# Designing a minibinder for a bacterial glyoxalase family protein

The target was a bacterial protein of the glyoxalase/bleomycin resistance/extradiol dioxygenase family.

Target sequence: MVTSRQVNMIDFVEFPVRSLEDLAASKAFFAQVFDWPYQDWGDDYADTVHSGLASGLNADSAHRSEQPLVVVFVSDLPAARRRVLAAGGSITREIFAFPGGQRFHFREPGGNELAVWSECQAD

Starting binder sequence: DPEFDRLSPEEQALVRRYMRRVEAAGSASLSEEDFSMAEFRQSTRGYSPEVVRVIARRVRELRRRR

Here is the predicted structure of the unmutated complex.
Amino acid sequence: MVTSRQVNMIDFVEFPVRSLEDLAASKAFFAQVFDWPYQDWGDDYADTVHSGLASGLNADSAHRSEQPLVVVFVSDLPAARRRVLAAGGSITREIFAFPGGQRFHFREPGGNELAVWSECQAD
Amino acid sequence: DPEFDRLSPEEQALVRRYMRRVEAAGSASLSEEDFSMAEFRQSTRGYSPEVVRVIARRVRELRRRR
Repeated sequence: MVTSRQVNMIDFVEFPVRSLEDLAASKAFFAQVFDWPYQDWGDDYADTVHSGLASGLNADSAHRSEQPLVVVFVSDLPAARRRVLAAGGSITREIFAFPGGQRFHFREPGGNELAVWSECQAD
Repeated sequence: DPEFDRLSPEEQALVRRYMRRVEAAGSASLSEEDFSMAEFRQSTRGYSPEVVRVIARRVRELRRRR
């Protein structure tokens, strides 16, 4: 099983759901249709590593995207941000930190929003 | 810490390494409480539920001290 992250590859897909009821419904739907086994994390998030690419269902109204969000892993987040701008993208959420990493969101010229993340370095 | 003590030596090493990274990133990574469980799971994907529970508790403890 390939479990390592690869630089510049899609690492994860995050699906928004509008409520806790919809979270339960979507989990049941994907489990029934594709046999995706979900693990719950708190009340408002569930994910699976058995969907080909890992994927999650996010009901957190304060943080969830409006559309499915593709998340790319990189080794140098500030450099990725500079490359996004140089290539004609725009930043939709500035670099923010979370335990274990940092992330930003951008929109590419075709109109799709994506996220990019990297791990924190231990010194 | 009985939950940590029950982990295997390999799992304990994962917790220690993860916590070192969180602590090295400093208070900025904890200051706003503006992250979701989805983002936390990005950095803990592949860890056992037992390991994730220990990490989550220690992260919450660090947030209280800021």

All structures and binding effects described here were computed, and only experiments could confirm them.

## Trial 1: F35Y and S43D

The binder's Phe35, in a loop, lay against target Phe98 and Pro99. Its Ser43, in helix 3, hydrogen-bonded to the backbone of target Pro99 and touched Gly100 and Trp117. With F35Y and S43D, the design underperformed the starting incumbent in silico.

The variant could not be placed reliably on the target, so its contacts were unknown. Both mutations added polarity beside a largely nonpolar patch, and burying a charged aspartate could have been costly, but neither was tested alone.

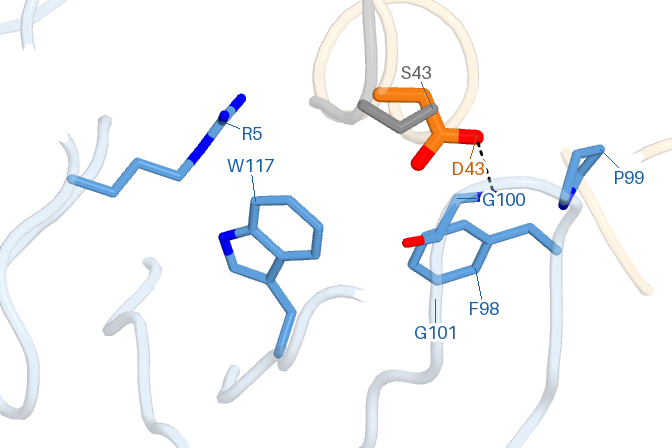
S43D is shown near target Phe98, Pro99, Gly100 and Trp117, with the old side chain gray, the new one orange and target residues blue. These views use one predicted model apiece and draw its polar contacts as dashes; the discussion ignores those that don't recur across predictions.

## Trial 2: A38I

A38I enlarged a helix 3 alanine that rested against target Tyr45. Predicted affinity decreased sharply.

Again, no dependable binding geometry emerged. Alanine fits tight spaces and favors helices, so the bulkier, beta-branched isoleucine may have disturbed how this helix sat on the target.

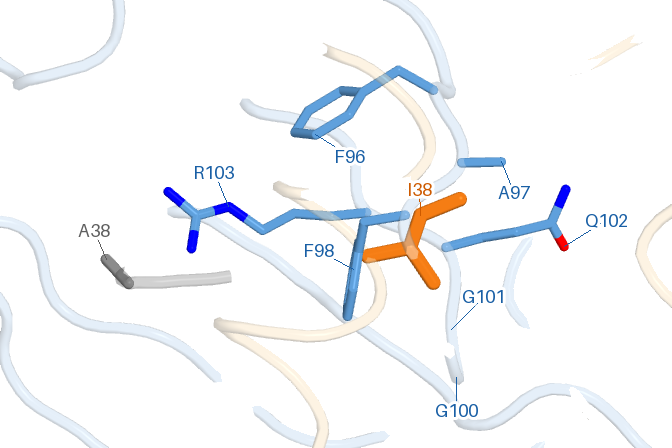
A38I is shown with the variant laid onto the earlier design's pose, with target Phe96, Ala97, Phe98 and Arg103 among the residues drawn.

## Trial 3: S29E and E39M

The binder's loop residue Ser29 only grazed target Ala97, Phe98 and Pro99. Its Glu39, in helix 3, formed a salt bridge with target Arg93 and lay against Phe96, Phe98 and Arg103. Combining S29E with E39M left predicted affinity essentially unchanged, and the incumbent stayed.

Glu29 found no lasting partner, while Met39 kept the contacts with target Phe96, Phe98 and Arg103 without the salt bridge. The charge at position 39 therefore seemed dispensable, although the two mutations could have offset each other.

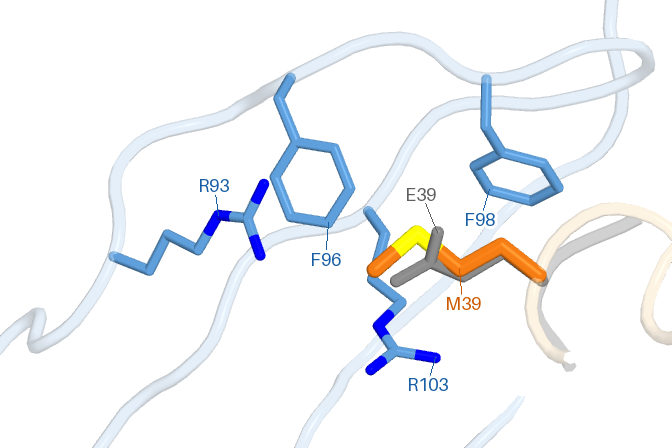
E39M is shown with target Arg93, Phe96, Phe98 and Arg103.

## Trial 4: V22F

Val22, in the binder's helix 2, sat against target Pro99. The V22F variant was inferior to the incumbent by the score.

Its position on the target was uncertain. Aromatic rings often stack well on proline, but this site may have had room only for a compact side chain.

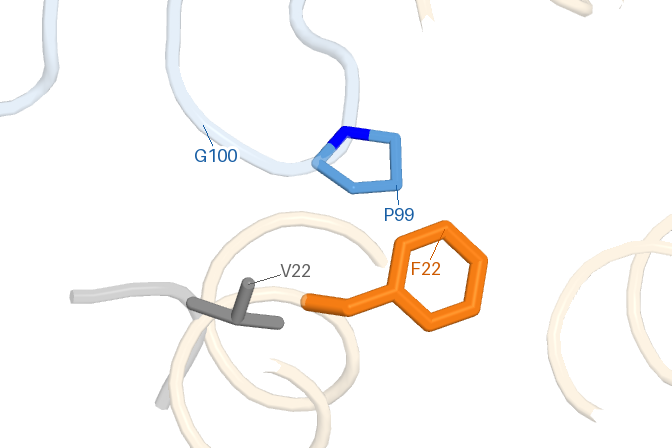
V22F is shown beside target Pro99 and Gly100.

## Trial 5: M37P and S43V

M37P replaced a helix 3 methionine that contacted target Trp41 and Tyr45, and S43V replaced the serine bonded to the target's Pro99 backbone. Together they underperformed in silico.

Pro37 merely brushed the target. Val43 touched target Phe98, Gly100 and Trp117 and bonded through its backbone to Arg5, but had no hydroxyl to offer Pro99. Elsewhere, binder Phe40 lost target Pro99, and binder Glu39 switched its salt bridge from target Arg93 to Arg103. Either the shortened reach at position 37 or the missing hydroxyl could have been responsible.

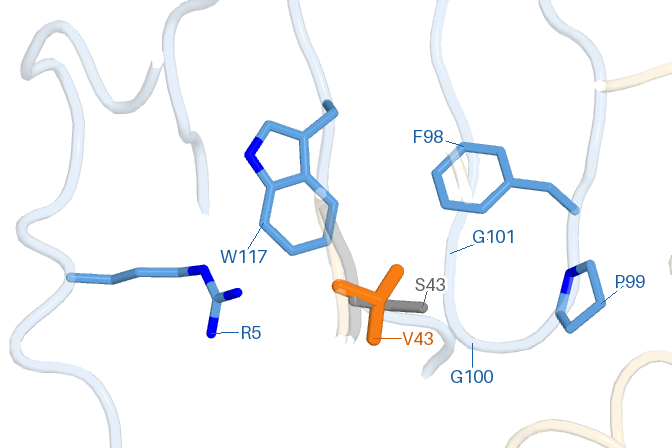
S43V is shown with target Arg5, Phe98, Pro99, Gly100 and Trp117.

## Trial 6: Y18H

The binder's Tyr18, in helix 2, hydrogen-bonded to the backbone of target Pro99 and touched Gly100. Y18H performed about as well as the incumbent in silico and was not adopted.

His18 made only glancing contact with those residues. Losing the tyrosine's hydrogen bond at no evident cost suggested that it had contributed little.

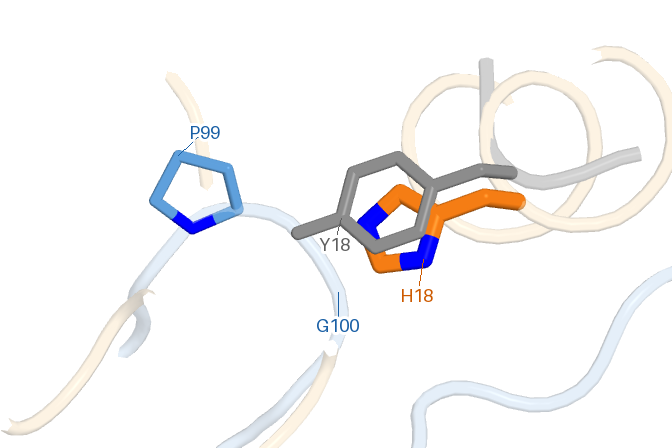
Y18H is shown beside target Pro99 and Gly100.

## Trial 7: A28V and S43V

A28V altered a loop alanine that skimmed target Ala97, while S43V again removed the hydroxyl bonded to target Pro99. Predicted affinity decreased.

Val28 made no persistent contact. Val43 lay against target Phe98, Gly100 and Trp117 without the hydrogen bond, binder Glu39 again traded target Arg93 for Arg103, and binder Arg21 lost target Cys120. Every replacement of Ser43 had now accompanied a decline, which pointed to a need for a small hydrogen-bond donor, though each had come with a second mutation.

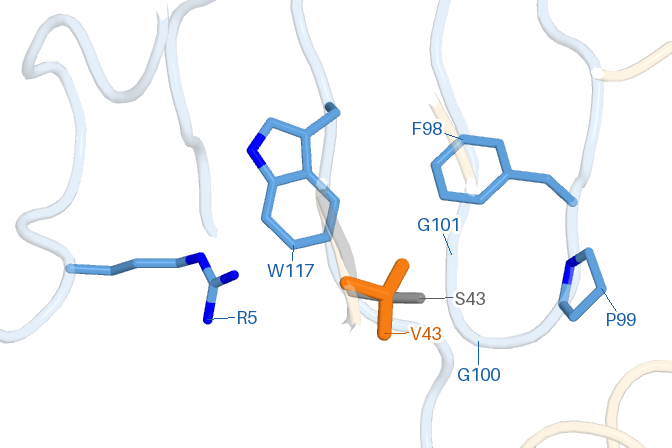
S43V is shown among target Phe98, Pro99, Gly100 and Trp117.

## Trial 8: D34N and R41A

The binder's loop residue Asp34 hydrogen-bonded through its backbone to target Arg93. Its Arg41, in helix 3, lay along target Trp41 and Tyr45 and formed a salt bridge with Asp47. The design carrying D34N and R41A outperformed the incumbent in silico and replaced it.

Asn34 kept the backbone bond, and Ala41 still touched both aromatic residues despite giving up the salt bridge. Binder Ser29 gained contact with target Phe98, and binder Glu33 gained a backbone bond to target His63, while the Glu39 bridge to target Arg93 and the Phe40 contact with target Pro99 disappeared. A small side chain at position 41 may have let the helix settle more comfortably, but the credit belonged to the pair.

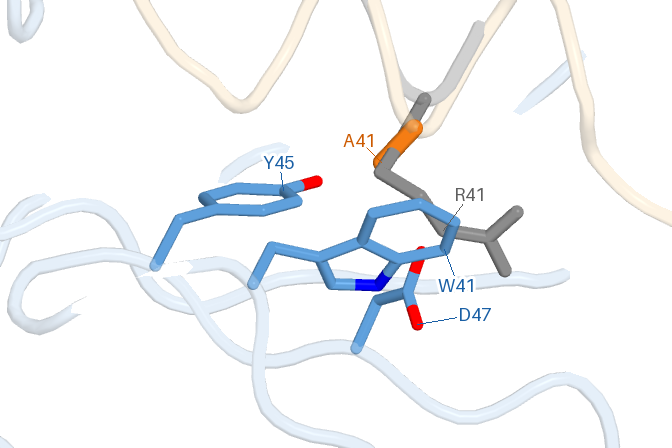
R41A is shown with target Trp41, Tyr45 and Asp47.

## Trial 9: A28M and A38I

In the new incumbent, binder Ala28 still grazed target Ala97, and binder Ala38 still rested on target Tyr45. Adding A28M and A38I gave a design that was inferior by the score.

Met28 remained peripheral. Ile38 reached target Glu14 and Asn58 as well as Tyr45, but binder Ser36 lost its hold on target Asn58 and Asp60, and binder Glu33 lost its bond to target His63. As trial 2 had hinted, isoleucine probably crowded the site, here gaining contacts at its neighbors' expense.

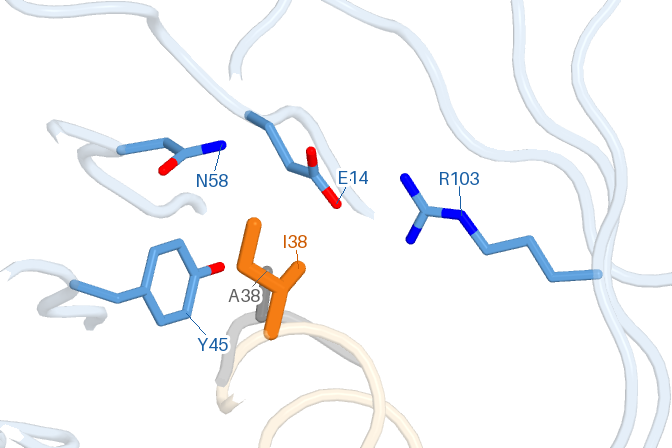
A38I is shown with target Glu14, Tyr45, Asn58 and Arg103.

## Trial 10: V22R and S36N

V22R changed the valine against target Pro99. S36N changed a loop serine that hydrogen-bonded to target Asn58 and touched Asp60 and His63. The combination underperformed the incumbent in silico.

Arg22 still met target Pro99, but Asn36 retained only His63. Some contacts formed elsewhere, yet binder Tyr18 let go of target Pro99 and Gly100, and binder Arg21 lost its salt bridge to target Glu119. A large residue at position 22 may have displaced helix 2, consistent with V22F, although the lost serine bond could also have mattered.

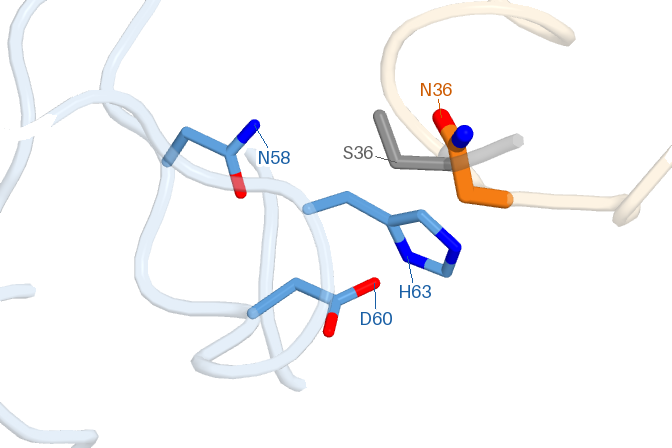
S36N is shown with target Asn58, Asp60 and His63.

## Trial 11: E39N

The incumbent's Glu39 lay against target Phe96 and Phe98 and formed a salt bridge with Arg103, but also sat near the like-charged target Glu14. With E39N, predicted affinity increased, and the variant became the incumbent.

Asn39 touched only target Phe98, and the preceding loop rearranged its contacts. Binder Glu32 and Glu33 gained backbone bonds to target His63 and Arg93, respectively, while binder Asn34 left Arg93 and took over from Phe35 against target Phe96. Relief of charge repulsion may have helped. However, neutral methionine had brought no gain in trial 3, so a shorter side chain making room for the loop was probably part of the explanation.

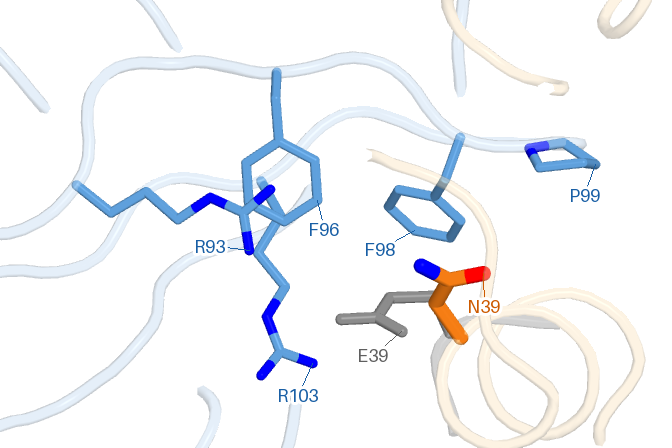
E39N is shown with target Arg93, Phe96, Phe98 and Arg103.

## Trial 12: Y18F and A56L

Y18F removed the hydroxyl from the tyrosine that bonded to target Pro99 and lay against Pro99 and Gly100. A56L enlarged a helix 4 alanine with no stable target contact. This variant was superior by the score, and both mutations were carried forward.

Phe18 stayed against both target residues, supporting the idea that the hydrogen bond was expendable. Leu56 did not engage the target, but binder Val59 gained contact with target Pro99, and binder Arg21 lost its bridge to target Glu119. Leucine may have firmed up the binder's own fold, though its effect could not be separated from that of Y18F.

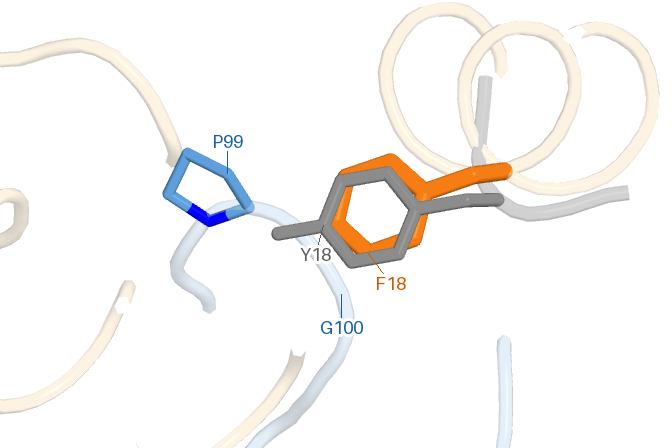
Y18F is shown beside target Pro99 and Gly100.

## Trial 13: E32T and N34L

In the binder's loop, Glu32 made a backbone bond to target His63, while Asn34 touched target Phe96 and hydrogen-bonded to the Ala97 backbone. E32T with N34L fell far below the incumbent in predicted affinity.

Thr32 hardly reached target His63. Leu34 kept the Phe96 contact, but its hydrocarbon side chain could not bond to Ala97. The loop had probably depended on one or both of these polar anchors.

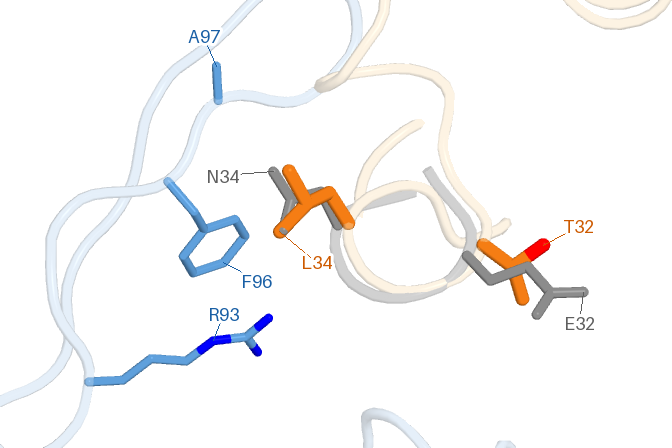
The N34L and E32T variant is shown with target Arg93, Phe96 and Ala97.

## Trial 14: F18M and M37I

The binder's Phe18 covered target Pro99 and Gly100, and its Met37 leaned on target Trp41. Introducing F18M and M37I decreased predicted affinity.

Met18 kept only Gly100, Ile37 still touched Trp41, and binder Arg21 regained its bridge to target Glu119. Because His18 had loosened its hold on Pro99 without penalty, that lost contact was an incomplete explanation. Branching at position 37 may have suited the helix poorly, but the contacts did not settle the cause.

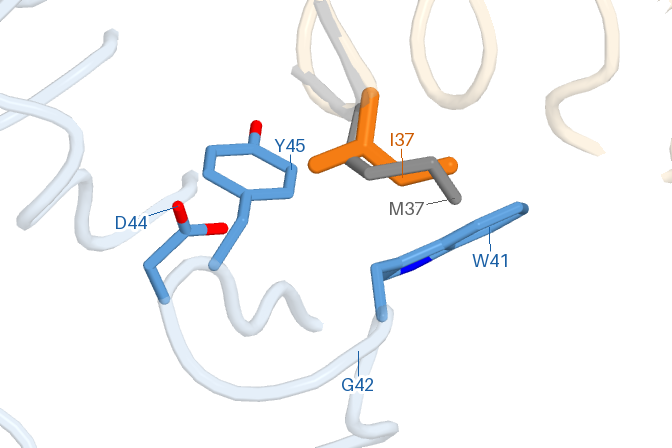
M37I is shown with target Trp41, Gly42, Asp44 and Tyr45.

## Trial 15: N34S

N34S shortened the loop asparagine that touched target Phe96 and bonded to the Ala97 backbone. The result was inferior to the incumbent by the score.

Ser34 preserved the hydrogen bond but no longer reached target Phe96, although binder Gln42 gained contact with target Phe98. Leucine had kept the opposite interaction in trial 13, so asparagine plausibly suited this site by supplying both.

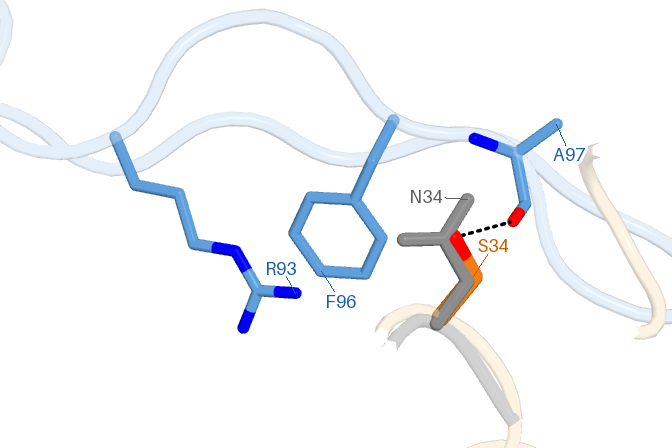
N34S is shown with target Arg93, Phe96 and Ala97.

## Trial 16: N39Q

N39Q added a methylene group to the asparagine resting on target Phe98. The variant underperformed in silico, and the incumbent was retained.

Gln39 reached target Phe96 as well as Phe98, but binder Ser43 lost contact with target Trp117. Since both amides are neutral, length was the likely problem, with the longer chain perhaps nudging helix 3 out of place.

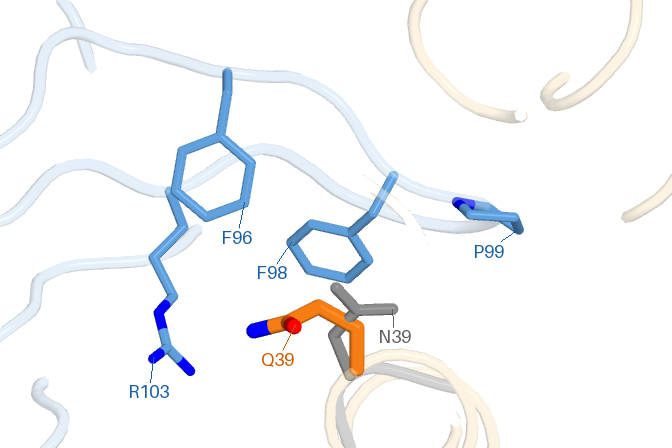
N39Q is shown with target Phe96, Phe98, Pro99 and Arg103.

## The final design

The best design came from trial 12 and carried Y18F, D34N, E39N, R41A and A56L. It far outperformed the starting binder in silico, and its interface was predicted with confidence.

Final binder sequence: DPEFDRLSPEEQALVRRFMRRVEAAGSASLSEENFSMANFAQSTRGYSPEVVRVILRRVRELRRRR

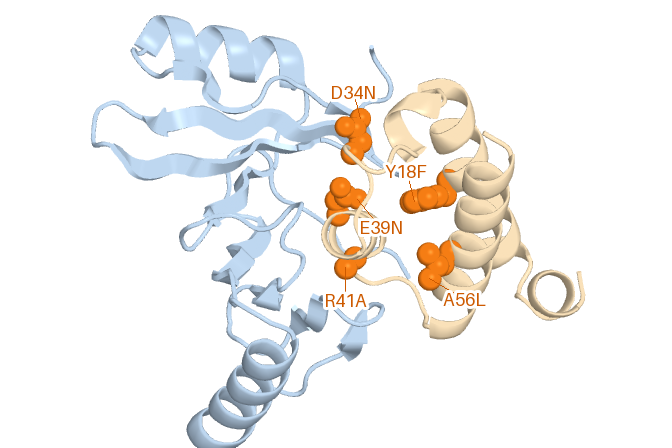
The final complex is shown with the target pale blue, the binder pale orange and the side chains that differ from the start as orange spheres.

## What this target wants from a binder

The predictions favored nonpolar cover for target Pro99, supplied by binder Phe18, Val22, Phe35 and Val59, with position 22 kept compact. Against target Trp41 and Tyr45, they favored alanines at binder positions 38 and 41, alongside Met37, Phe40 and Val52.

Along the target stretch from Phe96 to Gly100, short, neutral polar side chains fared best: binder Asn34 to meet Phe96 and bond to Ala97, Asn39 beside Phe98, and Ser43 to bond to Pro99. Backbone bonds from binder Glu32 and Glu33 held the loop to target His63 and Arg93. Binder Gln42, bonded to target Arg5 and Arg103, and binder Arg45, paired with target Asp11, also carried the modelled interface but were never mutated.

The predictions disfavored bulk at binder positions 22 and 38, extra length at 39, and replacing Asn34 with serine or leucine. Less certainly, because the mutations came in pairs, they disfavored replacing Ser36, Met37 or Ser43. The starting salt bridges from positions 21, 39 and 41 appeared expendable, and a close fit seemed to matter more than added contacts.